# Designing a minibinder for an archease domain-containing protein

The target is an archease domain-containing protein from Nitrosopumilales.

Target sequence: MSYKFLDHATDAIIEITAKDIKEAFALAAEAEINLTLDQDKVEEKGKMDFNANGKDLRYLLFSWLEEIPFLLITEGFAIKRIEFNIEENDGYTIKATAYGEPLDVQKHNFKVEIKAPTFYDMEIRTNGKVYMRFLLDL

Starting binder: QNEEEDEAEEARLKREVKKAKKRFKTFRKLLFARQKKGEDGPDPSMLKQYKKSMRDLLRASFALLLFKQQ

Predicted complex (target, then binder):
């Protein structure tokens, strides 16, 4: 049995409504993680620090979504929970700690679909509640 | 003999990850260097190259991950 990656078969469109930008980014990461594995099956046995940055919120979101698959797949670290802060200082910086454990393909029901962020169809509105929509490409 | 074959295969997979990572870093740097004011995002042709390089890196990384867990 071989894996098949279909570039145009299914894209994941994630739409978020949140009380503030920090909650929106938390939900965005959670959506990306759960597209990749069963987060409920992950235990907090260790941690890994990571960061993201961007000159504006769109670039920050791109950087944020980029880091998640690197932790999961390149570092082989299954994520249960993320603690982070967003700082605005001539641009944006996120300093984050992911809590979880070494990825176990069977335990975590790892899905083979590989997703990457894109700038197209990316929308962030911050008037009142935060609205966020983005596409993860297969 | 099987141990030597496994070590050789792991080394090959690690080399593939290293090569893919280098290419990804190159295209990511180019993608962000081409940012222009007032545009909705980076140049589409650079985004296509970035996406391919990221996908290649993640696929190479996943292959190594699976090998090590078998």
């Amino acid at each position: 049995m071989s894996y098949k990656f279909l570039d145009h078969a299914t894209d994941a469109i994630i739409e978020i409504t949140a009380k503030d930008i920090k909650e929106a980014f938390a939900l965005a990461a959670e959506a990306e993680i759960n597209l990749t594995l069963d987060q409920d099956k992950v235990e907090e046995k260790g941690k890994m620090d990571f960061n993201a940055n961007g000159k504006d919120l769109r670039y920050l979101l791109f950087s944020w979504l980029e880091e998640i698959p690197f932790l999961l797949i390149t570092e082989g670290f299954a994520i249960k929970r993320i603690e982070f802060n967003i700082e605005e200082n001539d641009g944006y910086t996120i300093k984050a700690t992911a809590y979880g454990e070494p990825l176990d393909v069977q335990k975590h029901n790892f899905k083979v679909e590989i997703k990457a962020p894109t700038f197209y169809d990316m929308e962030i509105r911050t008037n009142g509640k935060v609205y966020m929509r983005f596409l993860l490409d297969l | 003999q099987n141990e030597e074959e496994d070590e050789a295969e792991e080394a090959r997979l690690k080399r593939e990850v290293k090569k893919a990572k280098k290419r990804f870093k190159t295209f990511r740097k180019l993608l962000f260097a081409r940012q222009k004011k007032g545009e909705d995002g980076p140049d589409p042709s650079m985004l296509k190259q970035y996406k391919k390089s990221m996908r290649d890196l993640l696929r190479a990384s996943f292959a190594l991950l699976l090998f090590k867990q078998q």

All structures and outcomes here are computed predictions, not experimental measurements.

## The centre of the interface

What does R28T do in helix 1 of the starting binder, the first incumbent?

Prediction: The mutant is a much poorer predicted binder and is dropped. Binder R28 lies against target E66 and forms a salt bridge with it, whereas the short, neutral threonine makes no lasting contact. Binder Y50 also loses its packing against E66. This acidic patch seems to call for a long, positive side chain.

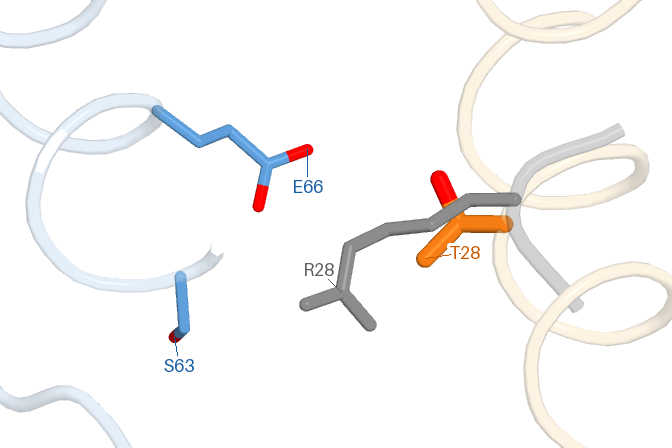
R28T with target S63 and E66, showing the old side chain in gray, the new one in orange and target residues in blue. Dashes in these pictures mark polar contacts in a single prediction; only those that persist from model to model count as bonds in the text.

What about M54F, in helix 2?

Prediction: M54F is predicted to boost binding, and this mutant becomes the incumbent. Methionine touches target E66, F70 and A116. Phenylalanine keeps those neighbours and also reaches P69, I114 and P117, so its broad ring probably fills this largely nonpolar hollow more completely. Next door, binder R55 gains a hydrogen bond to the backbone of target D137.

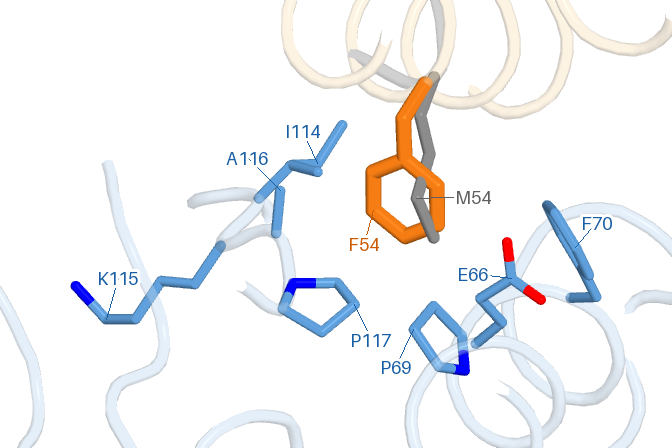
M54F among target E66, P69, F70, I114, A116 and P117.

How does reversing a charge with K51D compare?

Prediction: It is predicted to be harmless but no improvement, so K51 stays. The lysine rests against target A116 and forms a salt bridge with target D137, while aspartate puts a like charge near D137. That salt bridge appears dispensable, though new hydrogen bonds elsewhere, including one from binder R28 to target S63, may compensate.

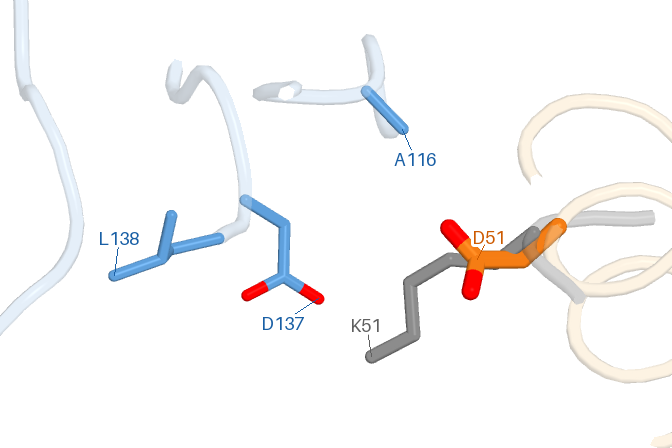
K51D near target A116, D137 and L138.

## The connecting loop and the helices beside it

What happens with R34M, P42A and F62A together?

Prediction: Predicted binding is about level, and the incumbent stands. Binder position 34, in helix 1, loses a backbone hydrogen bond to target Y59, and loop position 42 lets go of target Y59 and F119. In helix 2, binder F62 touches target I73, V105, F110 and V112, while alanine reaches only F110. Binder L65 and L66 gain contact with F110, perhaps making up for the missing ring.

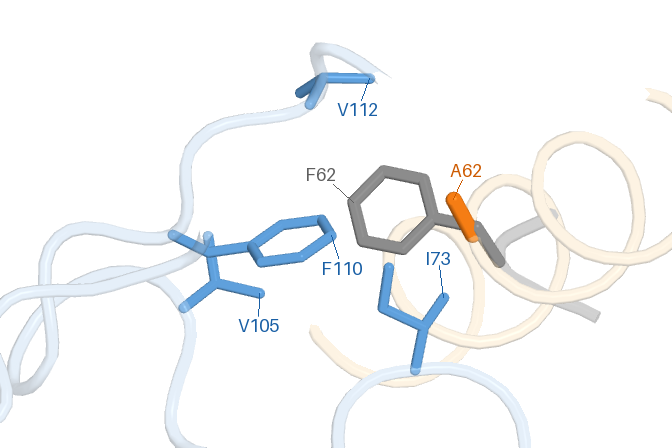
F62A with target I73, V105, F110 and V112.

How does the combination of R28P, L31Y and R55Q fare?

Prediction: It is predicted to diminish binding sharply and is discarded. Proline gives up the salt bridge to target E66 and may distort helix 1. Tyrosine loses the hold that binder L31 has on target F62 and F119. Glutamine preserves the hydrogen bonds from position 55 to the backbone of target D137 and L138, so the helix 1 mutations are the likelier culprits.

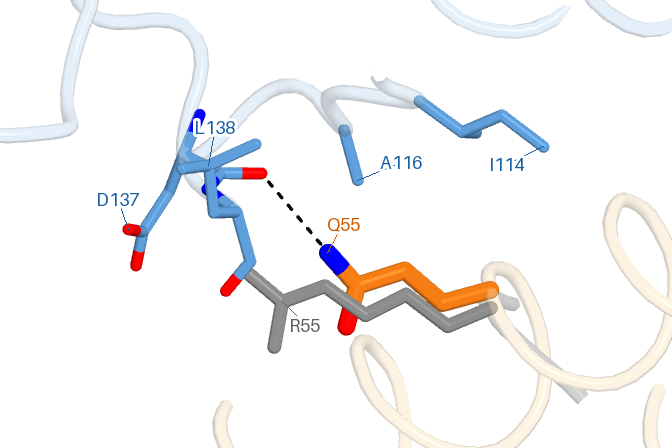
R55Q beside target I114, A116, D137 and L138.

What follows from K36V, Y50K and R55K?

Prediction: This mutant is a better predicted binder, and all three mutations are carried forward. Binder K50 replaces the tyrosine's hydrogen bond to target E66 with a salt bridge, still touching target F62, while binder R28 switches to target E67. Each of these acids now has its own positive partner, a plausible advantage. Binder K55 keeps the arginine's backbone hydrogen bonds and adds contact with target I114 and A116. Loop position 36 only grazes the target with either residue. No mutation's share of the gain is isolated.

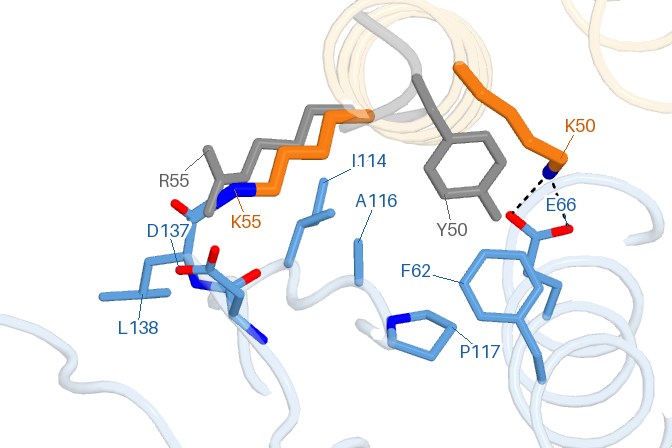
R55K and Y50K with target F62, E66, I114, A116, D137 and L138.

Do P42L, R59V and L66W make a difference?

Prediction: The set is predicted to be neutral and is not kept. Leucine in the loop retains the proline's contact with target F119 but loses Y59. In helix 2, position 59 only brushes target I114 before and after, and tryptophan meets target V105 just as binder L66 does. The larger side chain finds no new partner.

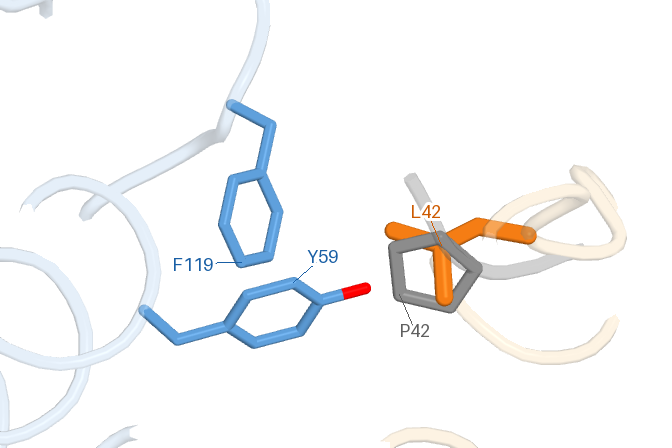
P42L next to target Y59 and F119.

And P42M, R59D and Q70S?

Prediction: Predicted binding hardly moves, leaving the incumbent in place. Methionine reproduces the proline's contacts with target Y59 and F119. Binder position 59 stays at the fringe of target I114 despite the charge reversal, and position 70, at the binder's end, has no regular partner either way. These positions seem tolerant.

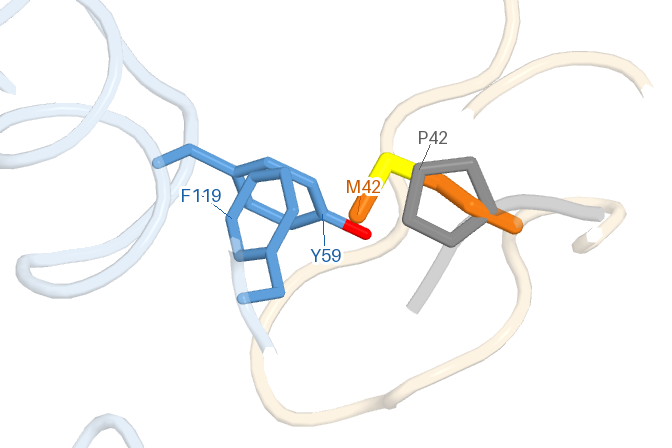
P42M next to target Y59 and F119.

What is the effect of R28F, L47I and L58I?

Prediction: The trio is predicted to be very harmful and is set aside. Phenylalanine loses the salt bridge to target E67 and merely skims S63. In helix 2, the isoleucines keep the leucines' partners: target F119 for position 47, and P69, I73 and I114 for position 58. The lost charge is a likely cause, echoing R28T, although isoleucine's branching near the backbone could also disturb the helix.

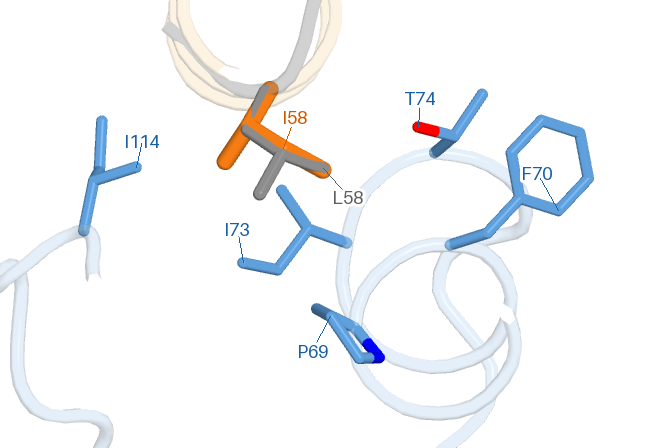
L58I among target P69, F70, I73, T74 and I114.

## The helical faces around target E66 and F70

Where do F32M, K55R and L58P lead?

Prediction: They give a far poorer predicted binder, which cannot be reliably placed on the target and is dropped. In the incumbent, binder F32 touches target N53, binder K55 bonds to the backbone of target D137 and L138, and binder L58 nestles against target P69, I73 and I114. Arginine at 55 is compatible with earlier incumbents, so suspicion falls mainly on proline, which tends to break a helix.

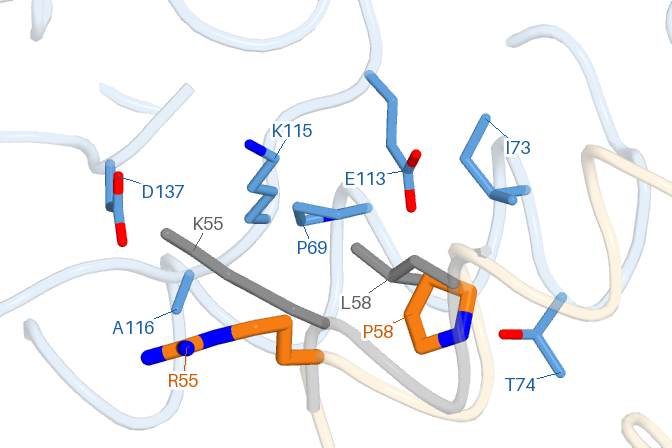
L58P and K55R with target P69, I73, K115, A116 and D137.

What does F24Y do by itself?

Prediction: It is predicted to be harmless, without a clear gain, and is not adopted here. The ring in helix 1 still lies against target E66 and F70, and the added hydroxyl forms a hydrogen bond with E66. That bond may do little more than repay the cost of displacing water.

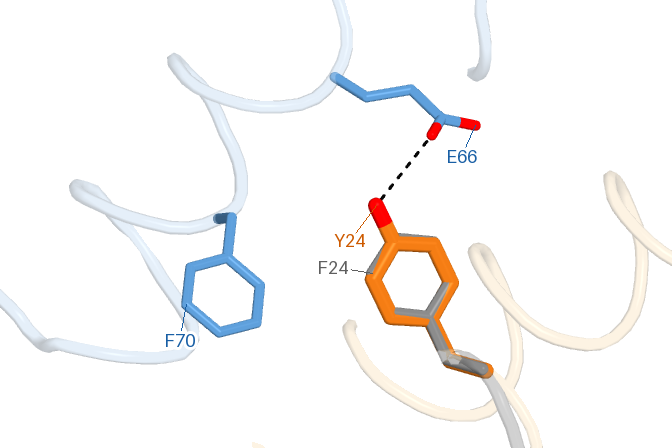
F24Y against target E66 and F70.

How do L31Y, F54K and Q70H compare with the incumbent?

Prediction: Together they are predicted to diminish binding greatly, and none is kept. Lysine at 54 gains a salt bridge to target E66 but gives up the ring's contacts with P69, A116 and P117. Charge is probably a poor substitute for nonpolar bulk here. Tyrosine at 31, which trades target F62 for F119, may contribute too. Binder position 70 remains unengaged.

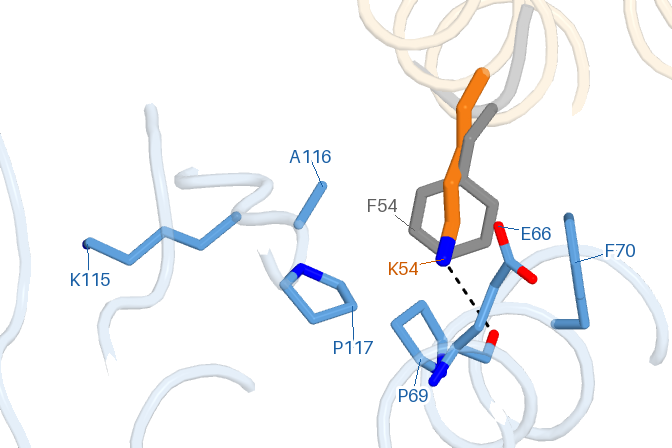
F54K among target E66, P69, F70, A116 and P117.

Does Q49R, in helix 2, matter?

Prediction: Predicted binding is essentially unchanged, so Q49 remains. Neither glutamine nor arginine makes sustained contact with the target, which presumably leaves the added charge without a partner.

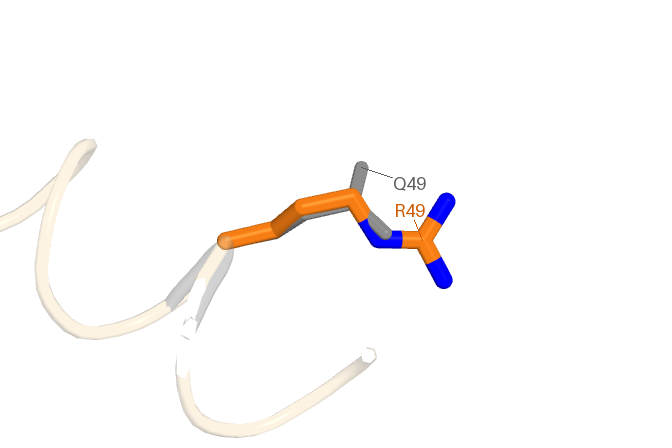
Q49R, with no target residue near enough to be drawn.

What comes of combining F24Y, D40E and F62A?

Prediction: The combination is predicted to be helpful and becomes the incumbent. Binder Y24 again adds a hydrogen bond to target E66. In the loop, binder D40 only grazes target R58, whereas E40 forms a backbone hydrogen bond with it, and neighbouring binder E39 engages target Y59. Alanine at 62 keeps target F110 but loses V112. F24Y alone and an earlier set containing F62A show no gain, so a better seated loop is a plausible explanation, though D40E is never tested alone.

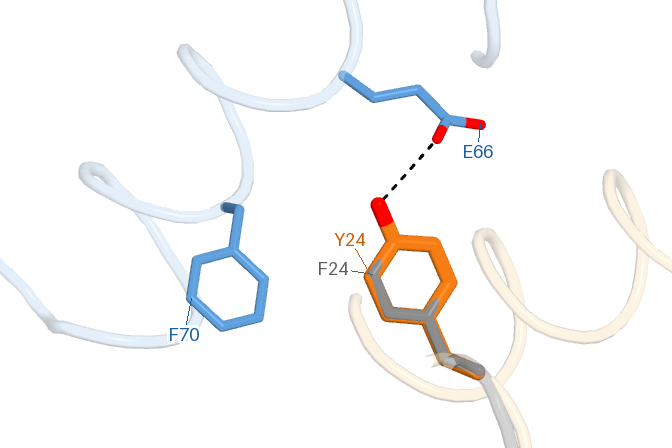
F24Y against target E66 and F70.

## Helix 2 and the margins of the site

What do R28K, K51D and L66V change?

Prediction: The mutant is a comparable predicted binder, and the incumbent holds. Lysine at 28 preserves the salt bridge to target E67, supporting the idea that positive charge is what counts there. Aspartate at 51 again forfeits the bridge to target D137. The smaller valine at 66 keeps target F110 but loses V105 and V112, with no evident net cost.

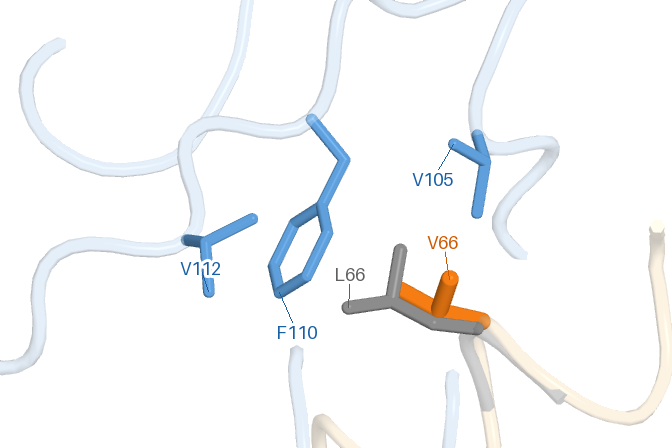
L66V near target V105, F110 and V112.

What about Y24R, L65H and Q69I?

Prediction: These mutations are predicted to be severely harmful and are rejected, with no dependable bound arrangement emerging. They remove the binder's ring against target E66 and F70, put a polar histidine where leucine meets target L103, V105 and F110, and eliminate the amide that bonds to the backbone of L103 and V105. Any of these could be responsible.

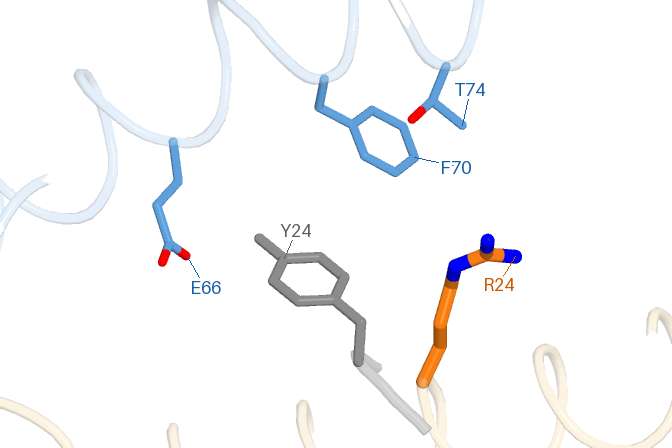
Y24R, laid onto the earlier design's pose, with target E66, F70 and T74.

How does T26H, in helix 1, fare?

Prediction: It is predicted to have no appreciable effect and is not retained. Neither side chain keeps in touch with the target, so this position seems to lie outside the interface.

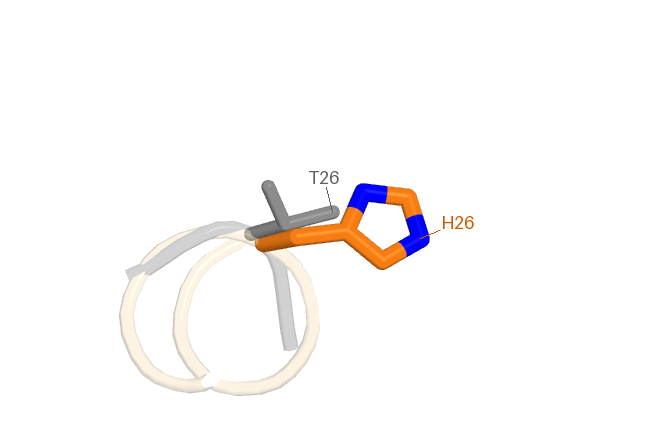
T26H, with no target residue within drawing range.

What happens with F54R, K55E and R59D?

Prediction: Predicted binding falls steeply, and the mutant is discarded. The binder shifts on the target. Arginine at 54 forms a salt bridge with target E66 but loses P69, A116 and P117, much as lysine does. Glutamate at 55 loses the backbone hydrogen bonds to target D137 and L138. Aspartate at 59 leaves target I114 and pairs with target K115, but sits near the like charge of E113. Since R59D is tolerated in an earlier mutant, positions 54 and 55 are the stronger suspects.

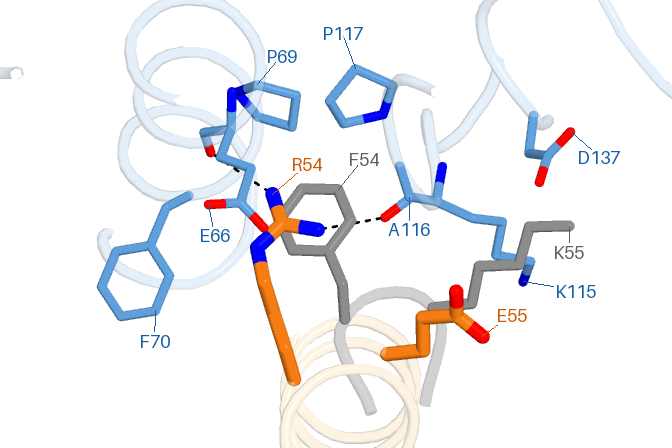
F54R and K55E with target E66, P69, K115, A116, P117 and D137.

What is the result of V36I, L47Y and R59M?

Prediction: The mutant is a poorer predicted binder and is not kept. Tyrosine at 47 still meets target F62 and F119, and methionine at 59 still meets target I114, while position 36 loses its faint contact with target D56 and Y59. Binder G38 and E39 lose their hydrogen bonds to target D56 and Y59, suggesting an unsettled loop. The contacts do not reveal which mutation causes this.

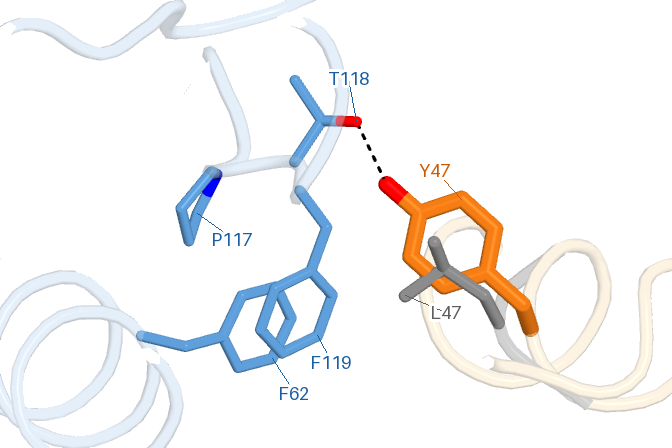
L47Y near target F62, P117, T118 and F119.

## What the target wants from a binder

The best design carries F24Y, K36V, D40E, Y50K, M54F, R55K and F62A. It is a far better predicted binder than the start, and its interface is modelled with confidence.

Final binder: QNEEEDEAEEARLKREVKKAKKRYKTFRKLLFARQVKGEEGPDPSMLKQKKKSFKDLLRASAALLLFKQQ

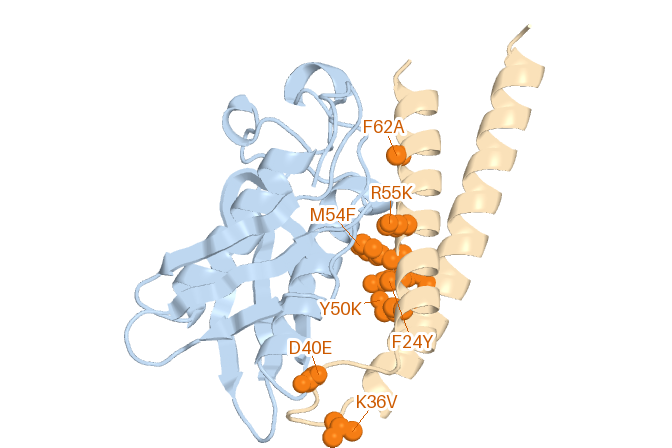
The whole final complex, with the target pale blue, the binder pale orange and side chains that differ from the start as orange spheres.

The predictions favor a nonpolar centre, with phenylalanine at binder position 54 against target P69, A116 and P117. Around it, they favor positive side chains at 28 and 50 for target E67 and E66, and a hydrogen bond donor such as lysine at 55 for the backbone of target D137 and L138. M54F and the loss of R28 give the clearest evidence, because each is tested alone.

With less certainty, they favor keeping an aromatic ring at 24, leucines at 31, 47, 58 and 65, glutamine at 69, and a loop that hydrogen bonds to target D56, R58 and Y59. Binder positions 26, 42, 49, 51, 62 and 66 appear more forgiving.

The changes to avoid, all found in much poorer predicted binders, are removing the positive charge at 28, putting a charge at 54 or an acid at 55, and placing proline within either helix. New salt bridges to this target do not appear to repay the loss of its central nonpolar contacts.